Editing an antibody Fv against an XRE-family transcriptional regulator

The target was a transcriptional regulator from Pseudomonadaceae containing an XRE-family HTH domain: MDLKQAFGVALRQLRNKRNLSQEDFSDISSRTYMSSLERGLKSPTIDKIQQISDVLEIHPVSIMVATYLAGNPGTTIEALFERVESDLDVVDC

The starting heavy and light variable domains, each numbered sequentially, were: VH: QVQLLQSGAELVRPGSSVKISCKASGYDFTIYFMHWVKQRPGQGLEWIGQIFVYNGSTHYNGNFRDKATLTADKSSSTAYMHLSSLTSEDSAVYFCARSDIFSSAFDYWGQGTLVTVSA VL: DIQMTQSPASLSVSVGETVTITCRASENIRRALIWYQQKQGKSPQLLVYAASKLADGVPSRFSGSGSGTQYSLKINSLQSEDFGSYYCQHGRKFPFTFGAGTKLEIK

Predicted starting complex, target first:
Amino acid sequence: MDLKQAFGVALRQLRNKRNLSQEDFSDISSRTYMSSLERGLKSPTIDKIQQISDVLEIHPVSIMVATYLAGNPGTTIEALFERVESDLDVVDC
Amino acid sequence: QVQLLQSGAELVRPGSSVKISCKASGYDFTIYFMHWVKQRPGQGLEWIGQIFVYNGSTHYNGNFRDKATLTADKSSSTAYMHLSSLTSEDSAVYFCARSDIFSSAFDYWGQGTLVTVSA
Amino acid sequence: DIQMTQSPASLSVSVGETVTITCRASENIRRALIWYQQKQGKSPQLLVYAASKLADGVPSRFSGSGSGTQYSLKINSLQSEDFGSYYCQHGRKFPFTFGAGTKLEIK
């Protein structure tokens, strides 16, 4: 599964959990563009991810976590967070 | 209303195989995980494995890797588990259960399918 | 594999009592702890996920707590519909595993 497909899966599940339609994003994108994202046909910009997350009322990092989990079904969210913590480890001393 | 409806009870002979179905309705079947869980009489629960319906990706409990095969049919919204080389140890109730992509919690379960393996 | 040790194996209690069931993991599961209720002859039903979050429709007399390797499910003011079996599960990594269960019976 490529990242566009993974983003589309994540977006569909998050939108459905919020009980939103694609039309509820009309202030930031056309319904056609939203449909293209959910079908994995388009790659959103960082700015678009922020706009989408504002409509969903979640942090934009949460969309990207969901995207990575959809693209890597052999990984749990806890395993992903452990890797992120390891990658971002900054020596405080 | 999310529903998972499993196929009926099976009475089978040792050495044979069985295929259990789990028909989903009330949600987008293609973007959720389907899990399978074994419960022997008077005993606890054992996770068999999962399938991501979107692309058919599977992960198995090692105890079931040579026993169970998980598949799904998007067009019929049905998940399947095939159990091979049946023995009396395979006699159990088998559940299908759904999870989203964020958590490992199984929020909806099928009614269970009793498999009885007897000579 | 992560071992889930659940206690007690059974409890005989009366309506109105407060019950605590515990679950210990063989390693840190980072609050990836789930509780299920299973009534006799029925499928399991989700009660608690992420150690402390109640599933939709679960009465507030249920509560989950814990971190690291130690987790608990508490039932305040037990009701007649609460009798049955309870299972913990971890979701930390594959394979997912369950505790052996706690059977909650009428005294």

All structures and outcomes here were computed rather than measured, and real binding may differ.

The first design carried heavy p.Phe33Gln, replacing a CDR-H1 ring that rested against the target's Pro73. The edit was predicted to be neutral, and the starting sequence remained the running best. Glutamine only grazed the proline, and heavy Ile101 lost contact with target Ala66. The ring contact was apparently dispensable.

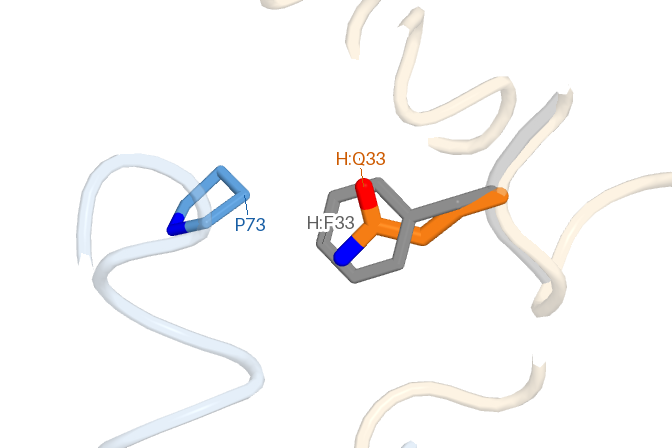
Heavy p.Phe33Gln beside target Pro73, with the old side chain in gray, the new in orange and the target in blue. Here and below, any dashes link polar atoms that lie close in one sampled model; the text goes by what most predictions agree on, which may be fewer bonds.

Heavy p.Ile101Tyr was combined with light p.Gly91Val. The isoleucine, in CDR-H3, lay against target Ala10, Gln13 and Ala66 and hydrogen-bonded to Gln13 through its backbone; the glycine only skirted target Thr76 and Glu78. The pair was predicted to be strongly deleterious and was dropped. Neither new residue could be placed reliably. Added bulk may have disrupted the fit, but neither edit could be blamed individually.

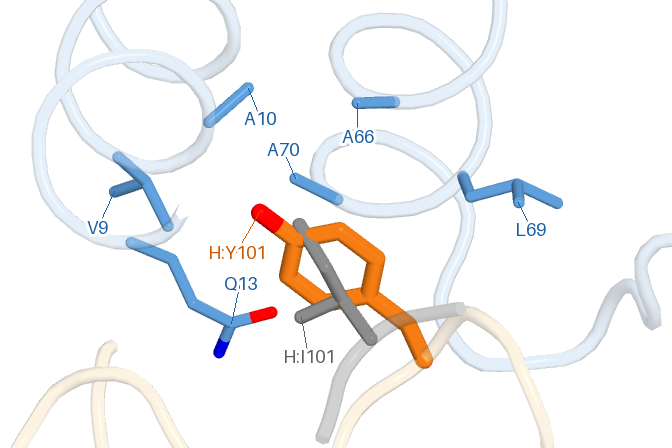
Heavy p.Ile101Tyr with target Val9, Ala10, Gln13, Ala66, Leu69 and Ala70.

Light p.Gly91Pro changed the same CDR-L3 glycine, at the fringe of target Thr76 and Glu78. Its predicted effect was neutral, leaving the running best unchanged. Proline stayed equally peripheral, while heavy Phe102 lost contact with target Gln13. The loop evidently did not depend on glycine's flexibility.

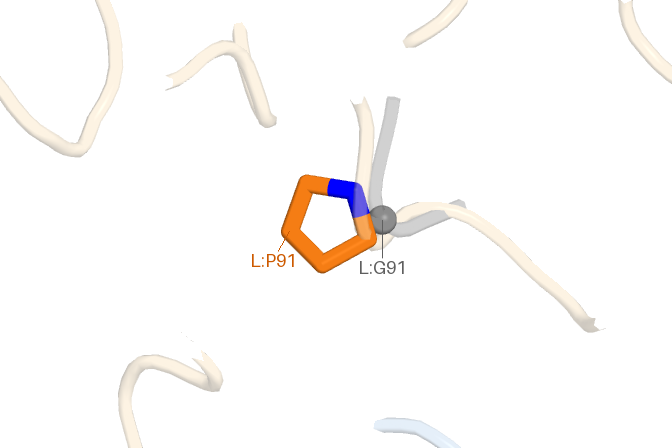
Light p.Gly91Pro, with no target residue near enough to draw.

Heavy p.Phe102Pro removed a CDR-H3 ring that touched target Gln13, Leu14, Lys17 and Ala66. This was predicted to be neutral and was not kept. Proline merely brushed target Leu69 and Ile77; heavy Ile101 gained Leu69, and heavy Asp100 lost its close packing with target Lys17. Despite its reach, the phenylalanine seemed to offer little net advantage.

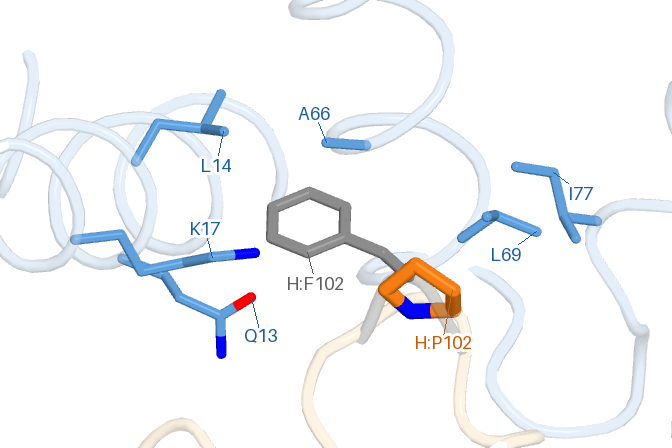
Heavy p.Phe102Pro with target Gln13, Leu14, Lys17, Ala66, Leu69 and Ile77.

Light p.Phe94Leu altered a CDR-L3 residue lying against target Gly74. Predicted to be strongly beneficial, it became the running best. Leucine kept the glycine contact, and others appeared elsewhere: heavy Thr30 hydrogen-bonded to target Arg12, heavy His59 met target Pro73, and light Arg30 met target Glu78. A smaller hydrophobic side chain against this exposed stretch of backbone may have let both chains settle more closely.

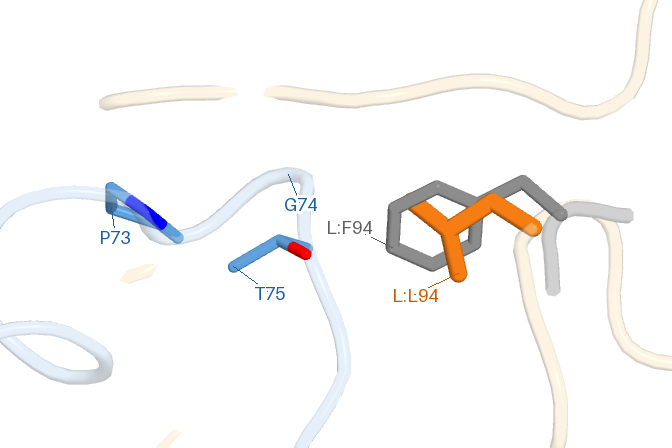
Light p.Phe94Leu with target Pro73, Gly74 and Thr75.

Heavy p.Thr30Asp replaced the CDR-H1 threonine that now hydrogen-bonded to target Arg12. The prediction was neutral, and threonine stayed. Aspartate hardly reached the arginine and formed no salt bridge. Heavy Asp28 already paired with that charge, which may have made the threonine's bond expendable and another acid redundant.

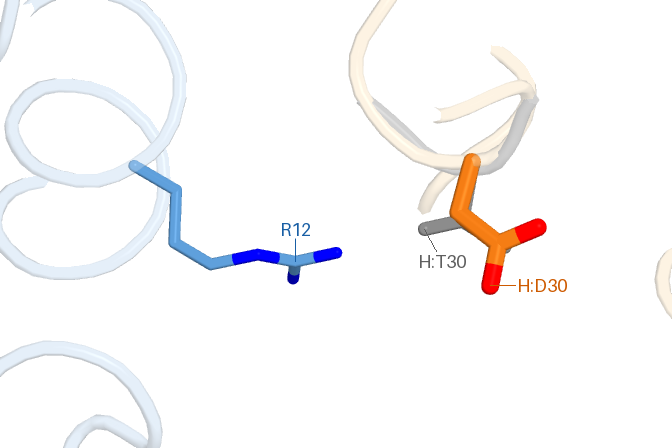
Heavy p.Thr30Asp beside target Arg12.

Heavy p.Phe102Leu returned to the ring that bordered target Gln13, Leu14, Lys17 and Ala66. The edit was predicted to be beneficial and joined light Leu94 in the running best. Leucine retained only Ala66, and light Arg30 lost target Glu78, so the contacts did not explain the gain. Leucine perhaps fitted the helical surface more comfortably than either a bulky ring or a rigid proline.

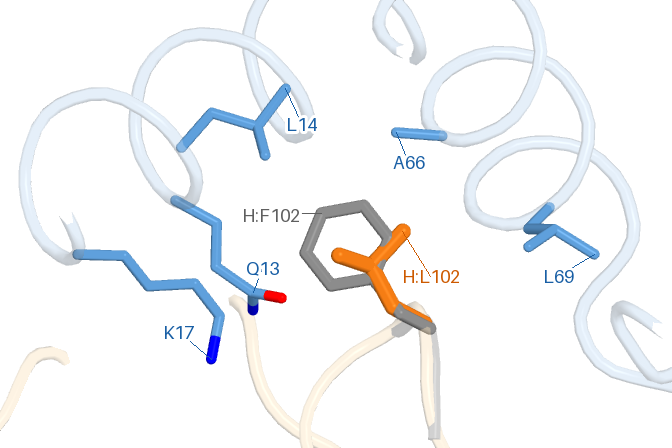
Heavy p.Phe102Leu with target Gln13, Leu14, Lys17, Ala66 and Leu69.

Heavy p.Asp100Gln removed the charge from a CDR-H3 residue that contacted target Lys17 and formed a salt bridge with it. The result was predicted to be neutral, and aspartate was retained. Glutamine still lay against the lysine, without the bridge. Heavy Phe52 gained target Ala70, while heavy Ile101 exchanged target Ala10 for Val9 and Leu69. Either the ion pair contributed little or this repacking offset its loss.

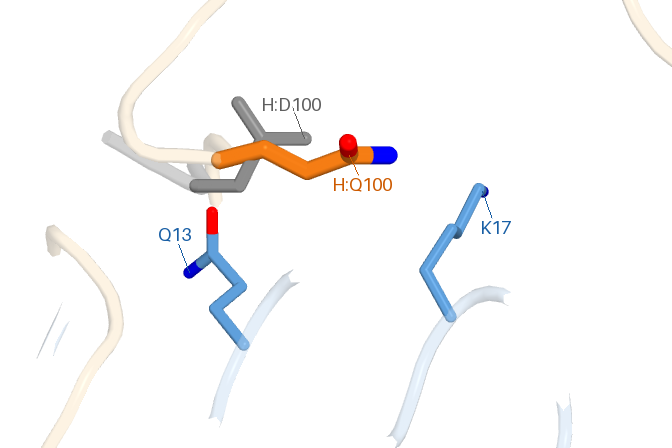
Heavy p.Asp100Gln with target Gln13 and Lys17.

In CDR-H2, heavy p.Phe52Thr replaced a ring spanning target Met1 and Pro73. This design was predicted to be strongly deleterious and was discarded. Threonine reached only the proline. Heavy Tyr54 also lost Met1, instead touching target Ala70 and hydrogen-bonding to its backbone, and heavy Ile101 gained Ala70 too. These additions apparently could not replace the hydrophobic cover over the methionine.

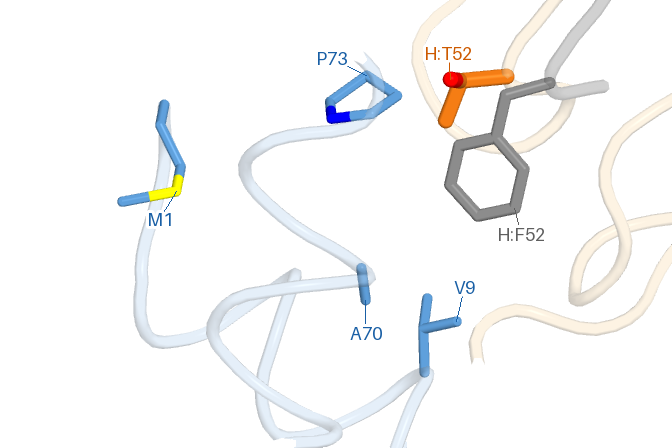
Heavy p.Phe52Thr with target Met1, Val9, Ala70 and Pro73.

Heavy p.Phe52Tyr added a hydroxyl to the same ring between target Met1 and Pro73. The predicted effect was deleterious, so phenylalanine stayed. Tyrosine kept both contacts, touched target Ala70 and hydrogen-bonded to its backbone; heavy Ile101 also reached Ala70. The cost of burying a hydroxyl may have outweighed the new bond. Together with threonine, this suggested a site suited to a large, wholly nonpolar side chain.

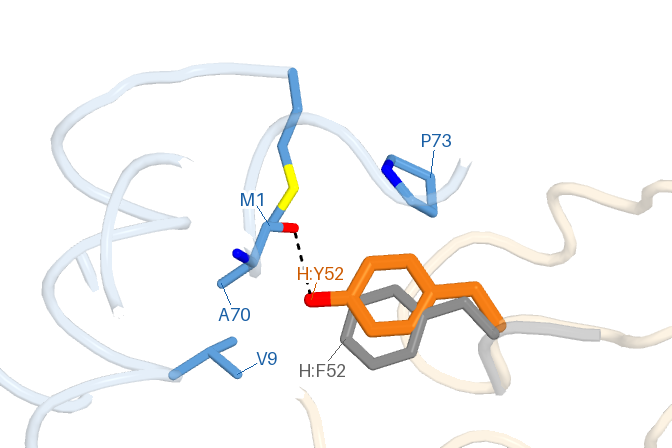
Heavy p.Phe52Tyr with target Met1, Val9, Ala70 and Pro73.

Nearby, heavy p.Tyr54Leu changed a residue that covered target Met1, Gln5 and Val9. It was predicted to be deleterious and was set aside. Leucine lost Gln5 and made only glancing contact with the others. Hydrophobicity alone seemed insufficient here, where a long, flat ring could span the target's N-terminus and adjoining helix.

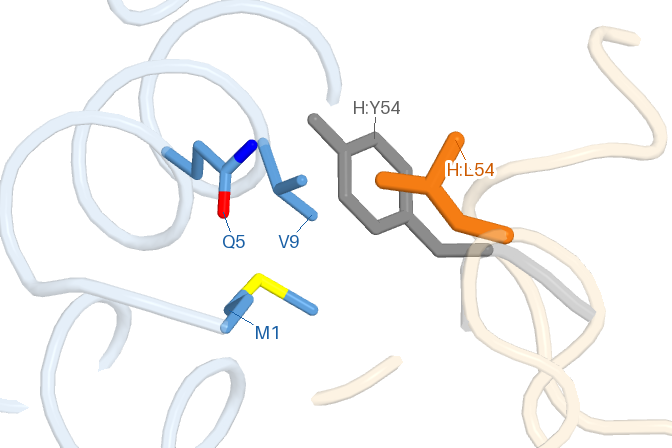
Heavy p.Tyr54Leu with target Met1, Gln5 and Val9.

Another design paired heavy p.Tyr54Asn with heavy p.Ile101Trp. The tyrosine covered target Met1, Gln5 and Val9; the isoleucine touched target Ala10, Gln13 and Ala66, with a backbone hydrogen bond to Gln13. The combination, predicted to be strongly deleterious, was not adopted. Asparagine kept only Met1, and heavy Phe52 traded Met1 for target Ala70. Tryptophan spread additionally over target Val9, Leu69 and Ala70 and hydrogen-bonded to the Ala66 backbone, but lost the bond to Gln13. Reduced cover at heavy position 54, crowding at 101, or both could have been responsible.

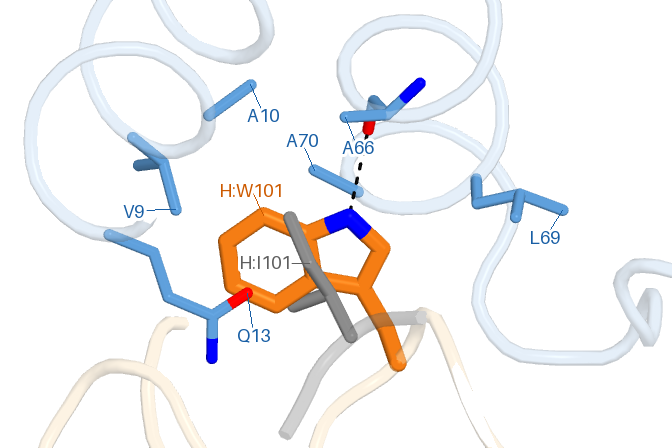
Heavy p.Ile101Trp with target Val9, Ala10, Gln13, Ala66, Leu69 and Ala70.

Light p.Phe96Arg put a charge in place of a CDR-L3 ring that leaned on target Thr76. The edit was predicted to be deleterious, and the running best stood. Arginine scarcely met the threonine and found no acidic partner, probably giving up useful packing for nothing in return.

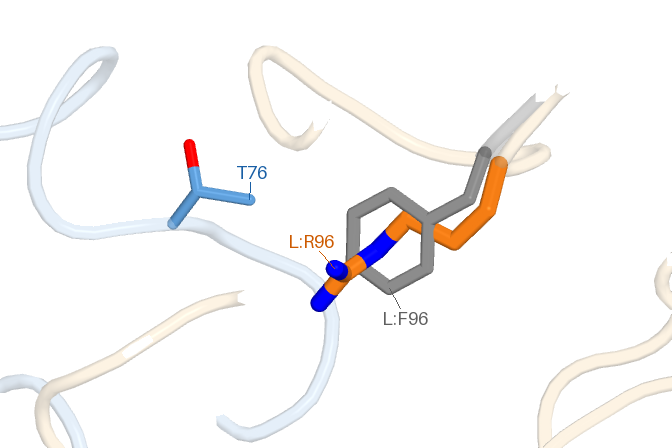
Light p.Phe96Arg beside target Thr76.

Light p.Ala32Val enlarged a CDR-L1 residue in contact with target Glu78. It was not carried forward, being predicted to be deleterious. Valine kept that contact, light Arg30 formed a salt bridge with Glu78, and heavy Phe52 gained target Ala70. These contacts did not account for the decline, although a branched, nonpolar group may have crowded the glutamate.

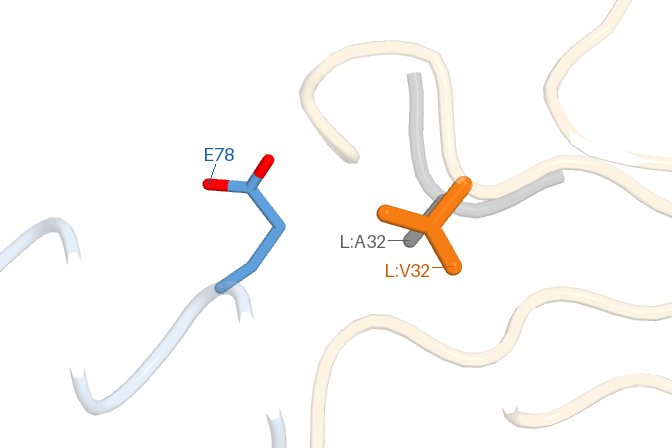
Light p.Ala32Val beside target Glu78.

Light p.Ala32Gly was tried together with light p.Arg92Tyr. The alanine touched target Glu78, while the CDR-L3 arginine formed a salt bridge with target Glu82 and a backbone hydrogen bond to target Thr76. The pair was predicted to be beneficial, and both edits entered the running best. Glycine largely withdrew from Glu78. Tyrosine kept the backbone bond, lay against target Glu78 and Ala79, and hydrogen-bonded to Glu82. Its ring may have suited the helix face while glycine made room, but their contributions were not separated.

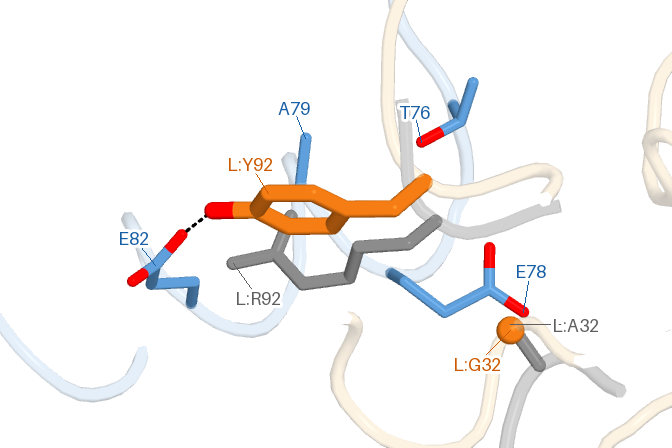
Light p.Arg92Tyr and light p.Ala32Gly with target Thr76, Glu78, Ala79 and Glu82.

Heavy p.Ser57Ile was combined with heavy p.Asp100Glu. The CDR-H2 serine grazed target Pro73, and the aspartate contacted target Lys17 with a salt bridge. Together they were predicted to be neutral, and neither was kept. Isoleucine settled against the proline, and glutamate preserved the bridge. Heavy Phe52 gained target Ala70, and heavy Ile101 exchanged target Ala10 for Val9 and Leu69. Extra packing brought no net gain, though opposing effects could have cancelled.

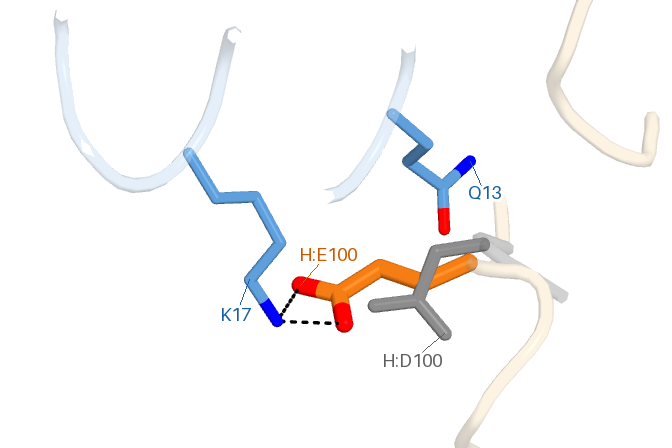
Heavy p.Asp100Glu with target Gln13 and Lys17.

The best design overall therefore carried heavy p.Phe102Leu and light p.Ala32Gly, p.Arg92Tyr and p.Phe94Leu. It was predicted to be much better than the start, with a confidently modelled interface: VH: QVQLLQSGAELVRPGSSVKISCKASGYDFTIYFMHWVKQRPGQGLEWIGQIFVYNGSTHYNGNFRDKATLTADKSSSTAYMHLSSLTSEDSAVYFCARSDILSSAFDYWGQGTLVTVSA VL: DIQMTQSPASLSVSVGETVTITCRASENIRRGLIWYQQKQGKSPQLLVYAASKLADGVPSRFSGSGSGTQYSLKINSLQSEDFGSYYCQHGYKLPFTFGAGTKLEIK

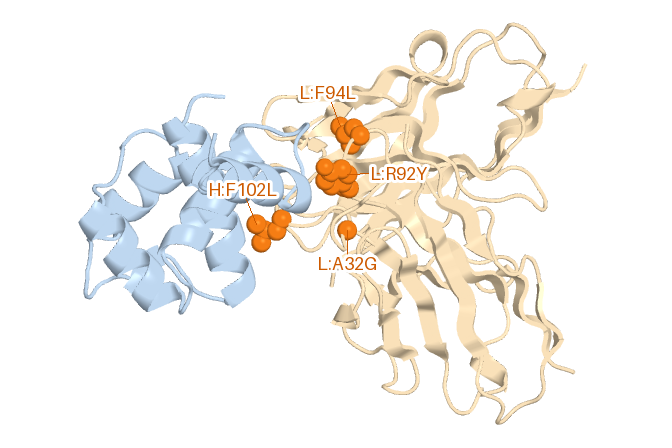
The final complex, with the target in pale blue, the binder in pale orange and the changed side chains as orange spheres.

On the heavy chain, the predictions favored aromatic cover of the target's N-terminal patch, with Phe52 across target Met1 and Pro73 and Tyr54 across target Met1, Gln5 and Val9. Medium-sized aliphatic residues, heavy Ile101 and Leu102, suited the surface around target Ala66, while the backbones of heavy Ile31 and Ile101 bonded to target Gln13. Heavy Asp28, heavy Asp100 and light Arg30 paired with target Arg12, Lys17 and Glu85, respectively, although the Lys17 bridge appeared optional.

On the light chain, the predictions favored Leu94 against target Gly74, Phe96 against target Thr76, and Tyr92 together with Gly32 along the helix bearing target Glu78 and Glu82. They disfavored smaller side chains at heavy 52 and 54, a hydroxyl at heavy 52, arginine at light 96 and valine at light 32. Large aromatics at heavy 101 remained suspect, though never tried alone. Throughout, additional contacts and hydrogen bonds were an unreliable guide to predicted improvement.